Side-chain substitutions in a minibinder against an MTTase N-terminal domain

The starting design is a helical minibinder of 76 residues, modelled against the N-terminal MTTase domain of the probable threonylcarbamoyladenosine tRNA methylthiotransferase from Methanocaldococcus jannaschii.

Target sequence: MRVYVEGYGCVLNTADTEIIKNSLKKHGFEVVNNLEEADIAIINTCVVRLETENRMIYRINELKNLGKEVVVAGCLPKALKNKVKGFLHIYPREAHKAGEILKNYVE

Starting design: SREEEKAYIVNVAIEAAKAMLKRRGMEMEEEYFNLLFEFFKRRPDLAQRHIMEESEEVGDEERLEKFRAMYRKLFQ

Modelled complex:
Amino acid sequence: MRVYVEGYGCVLNTADTEIIKNSLKKHGFEVVNNLEEADIAIINTCVVRLETENRMIYRINELKNLGKEVVVAGCLPKALKNKVKGFLHIYPREAHKAGEILKNYVE
Amino acid sequence: SREEEKAYIVNVAIEAAKAMLKRRGMEMEEEYFNLLFEFFKRRPDLAQRHIMEESEEVGDEERLEKFRAMYRKLFQ
């Protein structure tokens, strides 16, 4: 299965995205740089402000409308949790286990 | 040496990451910081940028200017 990982902004979010990608590769997933080629899209959230939260919700819905299996990663404020309840979540402390978690989810 | 300066930057970046995450209420396990350390060792330019991000967030203008100058010297 091909996985696209999208991150937001800061160096720590970039580092977490890299950790996620490496874990995915170790568990047999193909990490792609082109969303169009992906079956699964992981959104690595980093919530600092309300406008970032609204943009992430918009992006998640956009990816669903493109037919992607959407997985949420990273930090979530309480308000965002309610709006993404139905999605698999990879929490920040689990970034290094992303491949294991996703493999268990799709099998 | 150049390698010693990069090692110093990586260690400072880890401490900056600990401080930044603590301010956000995020307690991370040692395994996370070990992986972050390995990331910064591979990308000391990003380690340095992280120090600048932390410095800007806490308003440490002296540290920000110091590491801005180091970035040009070591990575450009």
């Amino acid at each position: 299965m091909r996985v696209y990982v999208e991150g937001y902004g800061c160096v720590l979010n970039t580092a977490d995205t890299e950790i996620i990608k490496n874990s995915l590769k170790k568990h047999g997933f193909e990490v792609v740089n082109n969303l169009e080629e992906a079956d699964i899209a992981i959104i690595n959230t980093c919530v600092v402000r309300l406008e970032t939260e609204n943009r992430m919700i918009y992006r998640i819905n956009e990816l669903k409308n493109l037919g992607k299996e959407v997985v949420v990663a990273g930090c979530l404020p309480k308000a965002l949790k309610n709006k993404v309840k139905g999605f698999l979540h990879i929490y920040p402390r689990e970034a290094h286990k992303a491949g294991e978690i996703l493999k268990n989810y799709v099998e | 040496s150049r390698e010693e300066e990069k090692a110093y930057i990586v260690n400072v970046a880890i401490e900056a990451a600990k401080a930044m995450l603590k301010r956000r209420g995020m307690e991370m396990e040692e395994e996370y910081f070990n992986l972050l350390f390995e990331f910064f060792k591979r990308r000391p330019d990003l380690a340095q940028r992280h120090i600048m991000e932390e410095s800007e967030e806490v308003g440490d203008e002296e540290r920000l200017e110091k590491f801005r100058a180091m970035y040009r010297k070591l990575f450009q």

The binder's second helix lies along the target helix that runs through Val11 to Ile19, with binder Tyr32 hydrogen-bonded to target Asp16 and binder Phe39 against target Ala15 and Glu18. Its first and third helices close around target Val11 and Leu12, while a loop reaches target Pro92 and Arg93.

All structures and outcomes here are computed, with each verdict resting on a model's rating of the interface and none on an experiment. Substitutions are made in the binder, and each design is compared with the best so far, the incumbent.

Design 1. Ala17→Val is inferior by the score. Valine still touches target Leu12, but binder Tyr32's neighbours across the interface aside, two other residues let go: binder Leu21 leaves Leu12, and binder Glu53 loses its contact and backbone hydrogen bond with target Val11. The branched side chain may crowd this part of the interface.

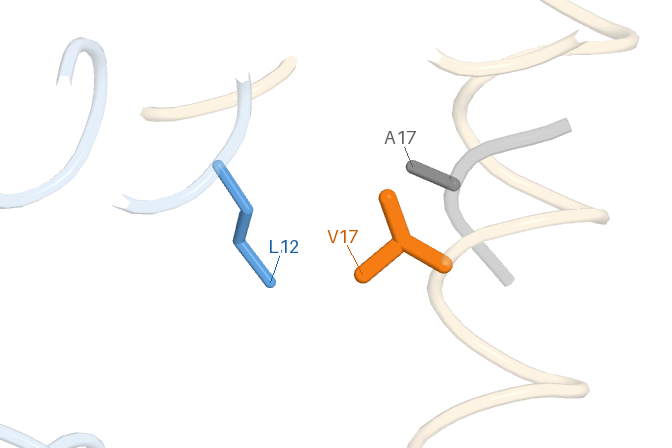
Ala17→Val beside target Leu12, with the old side chain gray, the new one orange and target residues blue. Here and below, any dashes link polar atoms that lie close in one sampled model; the text goes by what most predictions agree on, which may be fewer bonds.

Design 2. Ala17→Met/Leu35→Met/Phe39→Ile has a strongly negative predicted effect. The model can no longer place the binder reliably. The original residues met target Leu12, Ile19, and Ala15 and Glu18, respectively, so several parts of the interface change at once and no single substitution can be blamed.

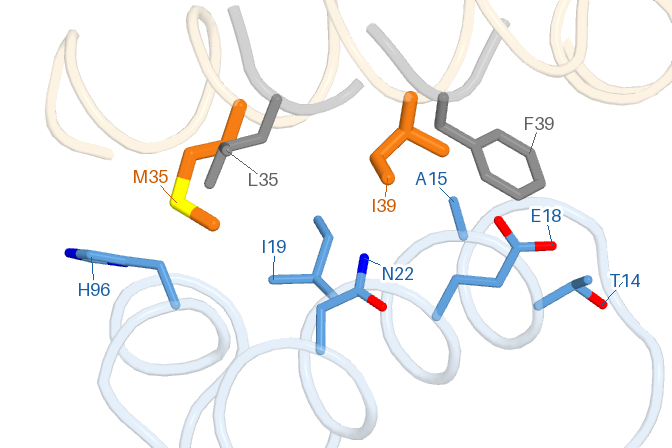
Phe39→Ile and Leu35→Met with target Thr14, Ala15, Glu18, Ile19, Asn22 and His96.

Design 3. Leu21→Tyr/Arg49→Lys/His50→Phe is far superior by the score and becomes the incumbent. Tyr21 keeps the contact with target Leu12, Phe50 covers target Val11 and Leu12 as histidine did, and position 49 still only grazes Val11. Binder Arg42 gains a salt bridge to target Glu18, while binder Glu53 lets go of Val11. A nonpolar ring plausibly suits these two aliphatic side chains better than histidine, although the three substitutions share the credit.

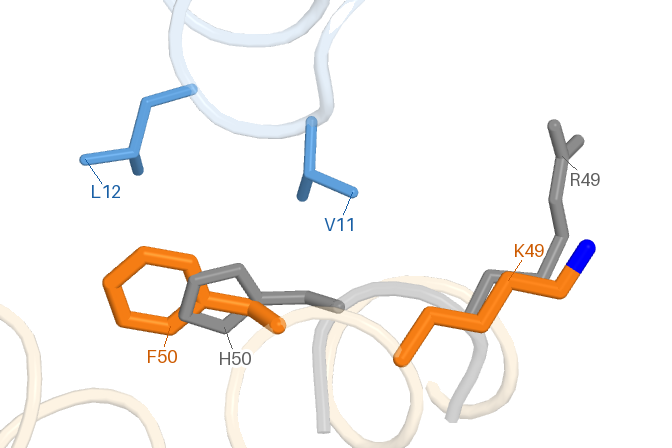
His50→Phe and Arg49→Lys near target Val11 and Leu12.

Design 4. Arg42→Lys/Phe50→His/Glu65→Lys is expected to be a weaker binder. Lys42 does not keep the salt bridge to target Glu18, His50 touches the same residues as phenylalanine, and position 65 remains off the interface. New contacts from binder Ala17 and Glu53 to target Leu12 and Val11 do not compensate. The result fits a preference for Phe50 without isolating it.

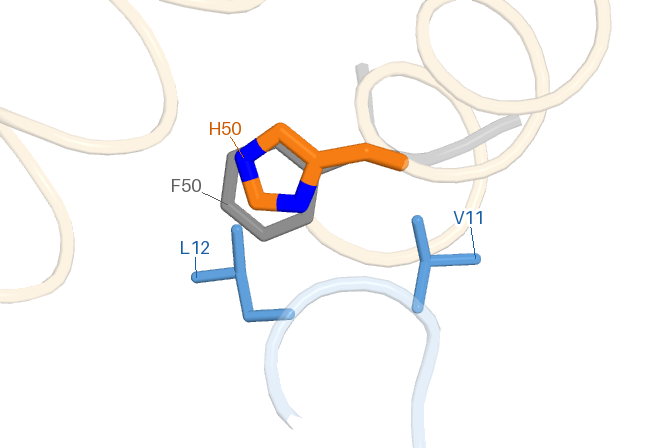
Phe50→His next to target Val11 and Leu12.

Design 5. For Tyr32→Lys, the predicted effect is negative. Lysine replaces the hydrogen bond to target Asp16 with a salt bridge and touches target His96 instead of Ile19. Binder Glu27 gains a salt bridge to target Arg93, but binder Tyr21 leaves target Leu12 and binder Met28 leaves target Pro92 and Arg93. The new charge pairs apparently cannot replace the packing that the ring supports.

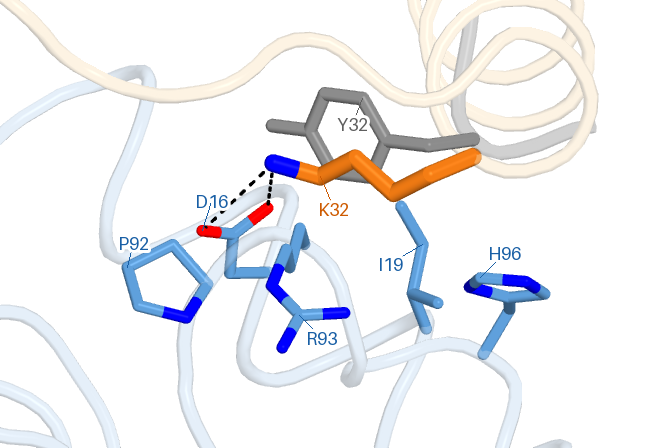
Tyr32→Lys among target Asp16, Ile19, Pro92, Arg93 and His96.

Design 6. Leu35→Met scores as inferior to the incumbent. Both side chains, on the second helix, rest against target Ile19 and His96, so the contacts do not explain the loss.

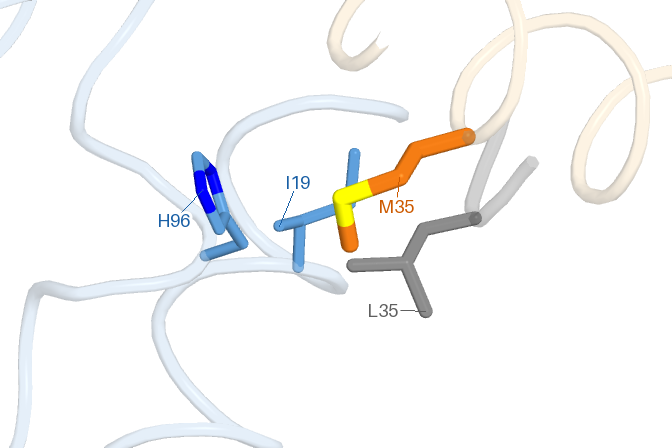
Leu35→Met with target Ile19 and His96.

Design 7. Phe37→Tyr leaves the score essentially unchanged and is not carried forward. Neither ring makes lasting contact with the target, which probably explains why the added hydroxyl matters little.

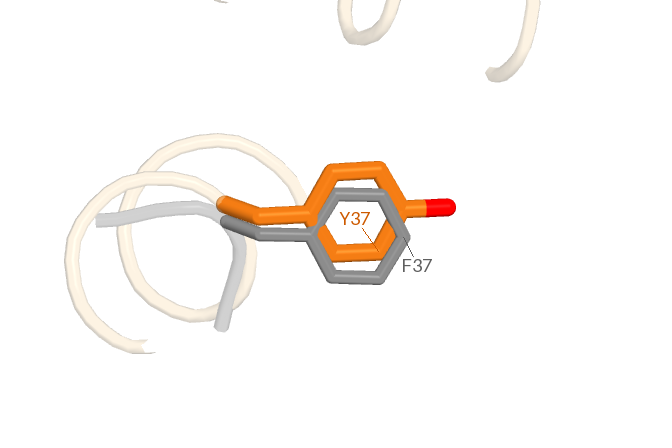
Phe37→Tyr, with no target residue near enough to be drawn.

Design 8. Glu29→Ala is expected to be a much weaker binder. In the incumbent, this loop glutamate lies against target His96, hydrogen-bonds to it and forms a salt bridge with target Lys97. Alanine can make neither polar interaction, and the binder's position becomes uncertain. The carboxylate appears to anchor this end of the interface.

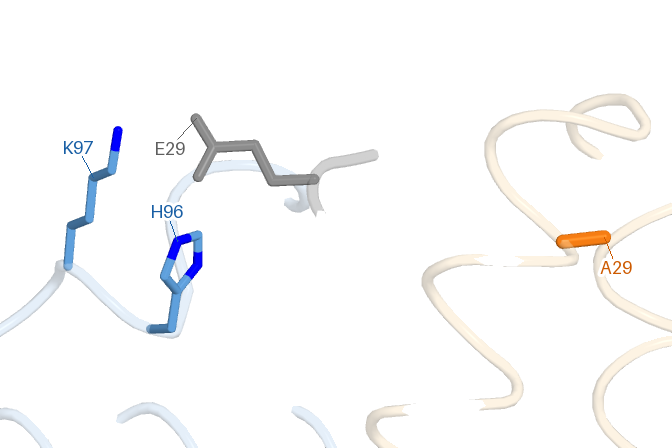
Glu29→Ala near target His96 and Lys97, with the variant laid onto the earlier design's pose.

Design 9. Glu31→Asp/Phe39→Tyr/Phe50→Met is far inferior by the score. No dependable binding geometry emerges. The substitutions shorten the side chain touching target His96, add a hydroxyl to the ring over target Thr14, Ala15 and Glu18, and remove the ring over target Val11 and Leu12. Their separate effects cannot be resolved here.

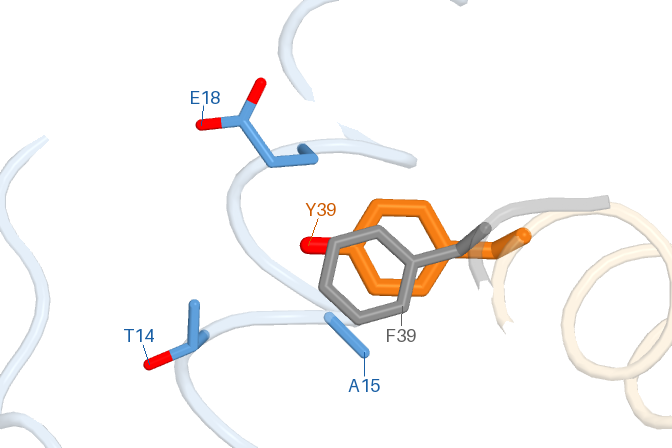
Phe39→Tyr with target Thr14, Ala15 and Glu18.

Design 10. Leu35→Glu has a positive predicted effect, making this the new incumbent. Glutamate keeps the contact with target Ile19 but not with His96, and binder Arg42 loses its salt bridge to target Glu18. These losses do not explain a gain. One possibility is that the methylene groups cover Ile19 while the charge suits nearby target Lys26, although no salt bridge to it is modelled.

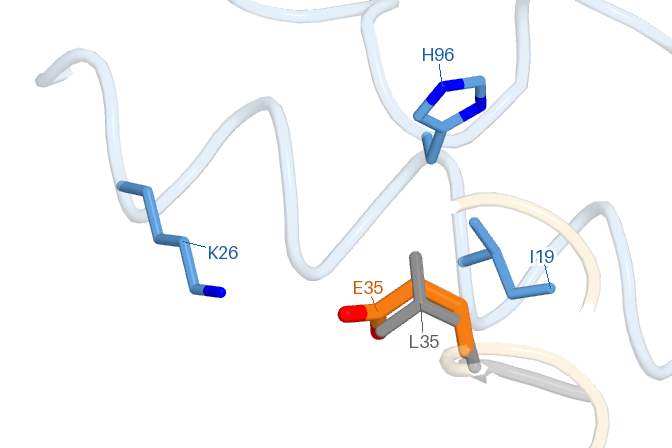
Leu35→Glu with target Ile19, Lys26 and His96.

Design 11. Phe39→Tyr, made alone, is expected to weaken binding greatly. The ring keeps target Ala15 and Glu18 but loses Thr14, and binder Leu46 leaves target Val11 as binder Glu53 meets it. The site may be too snug for an added hydroxyl, which could also have contributed to the outcome of design 9.

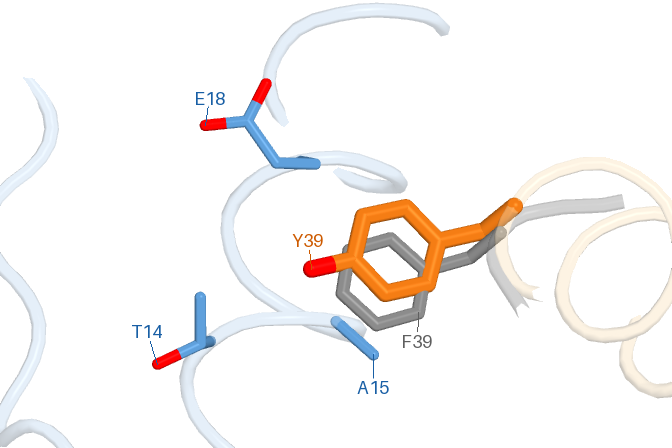
Phe39→Tyr against target Thr14, Ala15 and Glu18.

Design 12. With Leu36→Phe, the predicted effect is strongly negative. Leucine touches target Leu12, whereas phenylalanine also reaches Ala15 and Ile19. Binder Phe50, however, loses its contact with Leu12. The larger side chain seems to disturb the surrounding fit, despite covering more of the target.

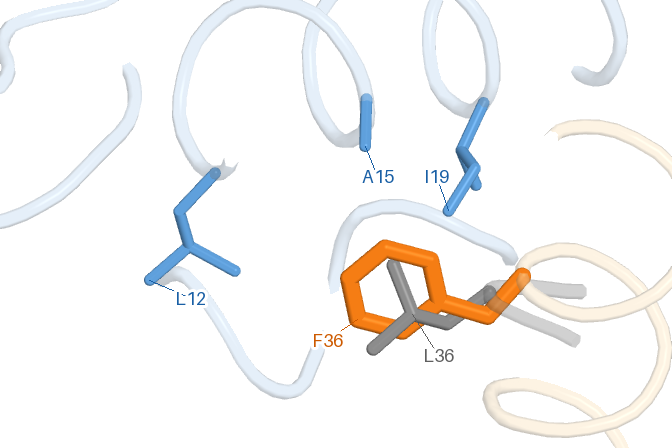
Leu36→Phe among target Leu12, Ala15 and Ile19.

Design 13. Tyr32→Asn is far inferior by the score. The incumbent's tyrosine hydrogen-bonds to target Asp16 and lies against both Asp16 and His96, but with asparagine the model finds no trustworthy arrangement. Taken with design 5, this suggests that the position needs the ring's reach and surface as well as a hydrogen-bond donor.

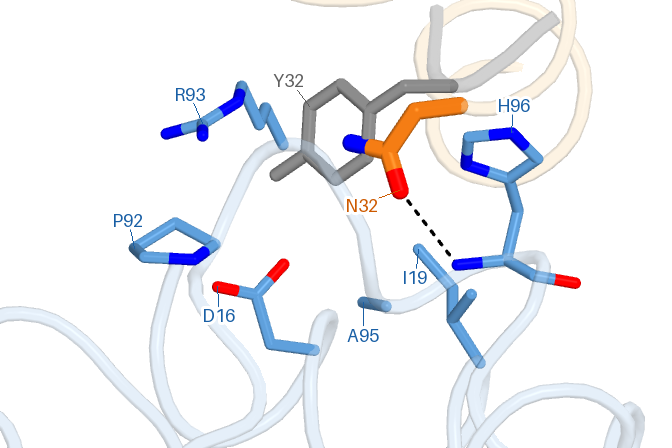
Tyr32→Asn with target Asp16, Ile19, Pro92, Arg93, Ala95 and His96.

Design 14. Glu35→Phe is expected to be a much weaker binder. The ring touches target Ile19 and His96, and the salt bridge from binder Arg42 to target Glu18 returns, so the contacts alone give no reason for the drop. Since leucine, methionine and phenylalanine all trail glutamate, the site appears to prefer a polar end to nonpolar bulk.

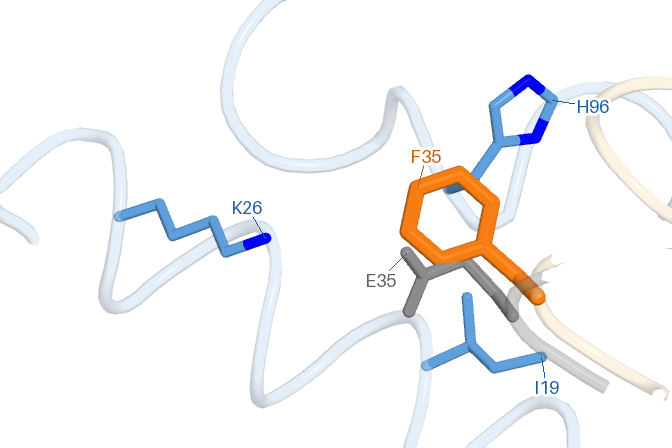
Glu35→Phe with target Ile19, Lys26 and His96.

Design 15. The predicted effect of Glu29→Tyr/Glu31→Val/Phe40→Leu is strongly negative. The binder has no well-defined placement. Both glutamates touched target His96, with Glu29 also pairing with target Lys97, whereas Phe40 only brushed target Val11 and Leu12. Given design 8, losing Glu29 could be sufficient, although the other substitutions may contribute.

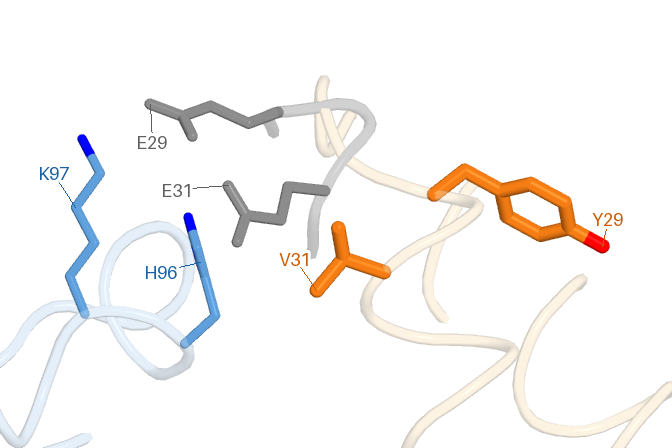
Glu31→Val and Glu29→Tyr near target His96 and Lys97.

Design 16. Glu27→Gln/Glu35→Gln/Lys49→Tyr is inferior by the score. Gln27 remains at the fringe of target Arg93, Gln35 keeps target Ile19, and Tyr49 makes fuller contact with target Val11 than lysine did. Removing two negative charges near the target's basic residues may be the cost, but neither change is tested alone.

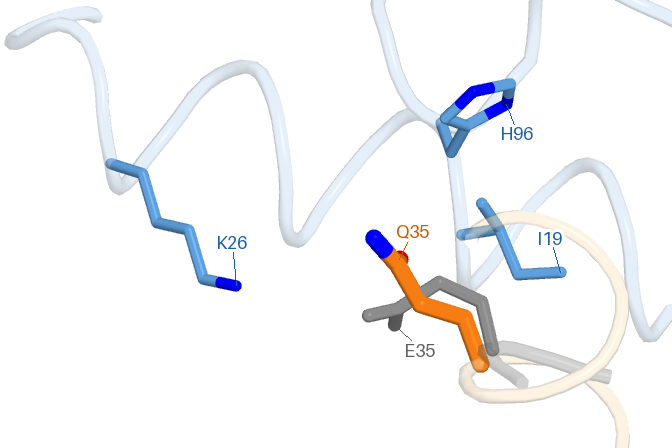
Glu35→Gln with target Ile19, Lys26 and His96.

Design 17. Arg24→Pro has a negative predicted effect. Neither residue makes steady contact with the target, yet binder Met26 loses its contact with target Pro92. Proline lacks a backbone hydrogen-bond donor and may distort the end of the first helix, shifting the loop that follows.

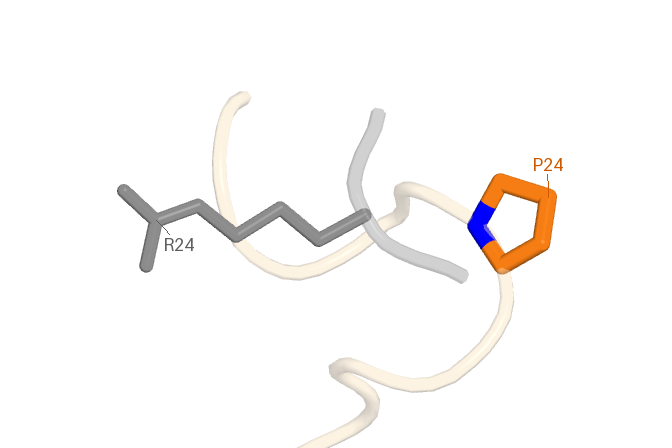
Arg24→Pro, with the old binder laid onto the new pose and no target residue near enough to be drawn.

Design 18. Phe39→Trp is expected to bind much more weakly. Tryptophan keeps target Thr14, Ala15 and Glu18 and extends to Val11, which binder Leu46 no longer touches. Tyrosine causes the same loss, suggesting that rings larger than phenylalanine upset the packing here.

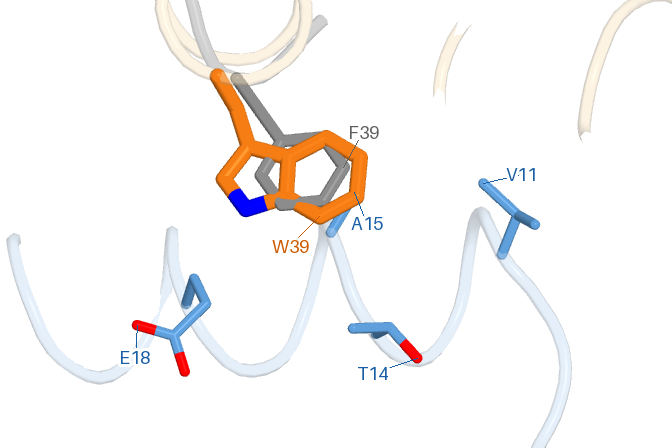
Phe39→Trp over target Val11, Thr14, Ala15 and Glu18.

Design 19. Glu29→Arg/Arg42→Phe/Glu53→Arg is far inferior by the score. The model cannot settle on a bound position. Arg42 and Glu53 had only marginal contact with target Asn22 and Val11, respectively, while Glu29 held target His96 and Lys97. Reversing its charge beside a lysine is the likeliest cause, though it is not isolated.

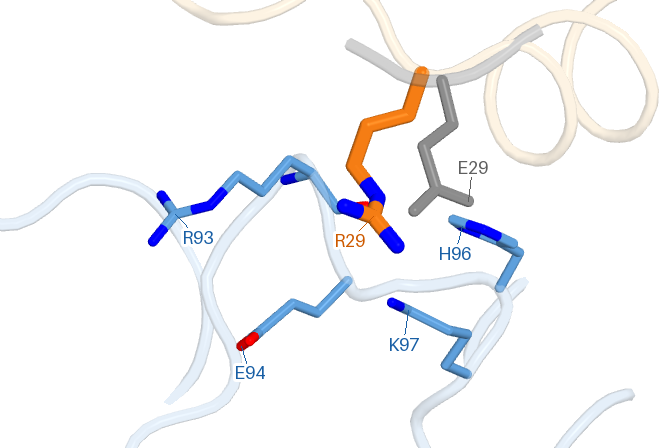
Glu29→Arg near target Arg93, Glu94, His96 and Lys97, with the variant laid onto the earlier design's pose.

The best design overall is design 10, which carries Leu21→Tyr/Leu35→Glu/Arg49→Lys/His50→Phe. It is far superior to the starting design by the score, and its interface is predicted with confidence.

Final design: SREEEKAYIVNVAIEAAKAMYKRRGMEMEEEYFNELFEFFKRRPDLAQKFIMEESEEVGDEERLEKFRAMYRKLFQ

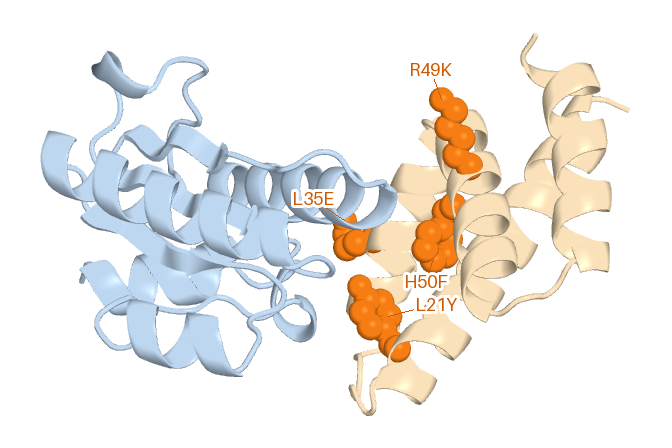
The whole final complex, with the target pale blue, the binder pale orange and side chains that differ from the start as orange spheres.

The predictions favor a closely fitted, largely nonpolar cover for target Val11 and Leu12, supplied by binder Met20, Tyr21, Leu36, Leu46 and Phe50, with a small alanine at 17. Along the same target helix, they favor phenylalanine at binder position 39 over Thr14, Ala15 and Glu18, tyrosine at 32 to hydrogen-bond with Asp16, and glutamate at 35 against Ile19. At the other end, binder Glu29 engages target His96 and Lys97, with binder Glu31 also touching His96 and binder Met26 and Met28 resting on target Pro92.

The predictions disfavor larger side chains at binder positions 17, 36 and 39, nonpolar ones at 35, removal of the Tyr32 ring or the Glu29 carboxylate, and proline at 24. An added contact or salt bridge is no guarantee of stronger predicted binding, particularly when neighbouring residues lose their hold on the target.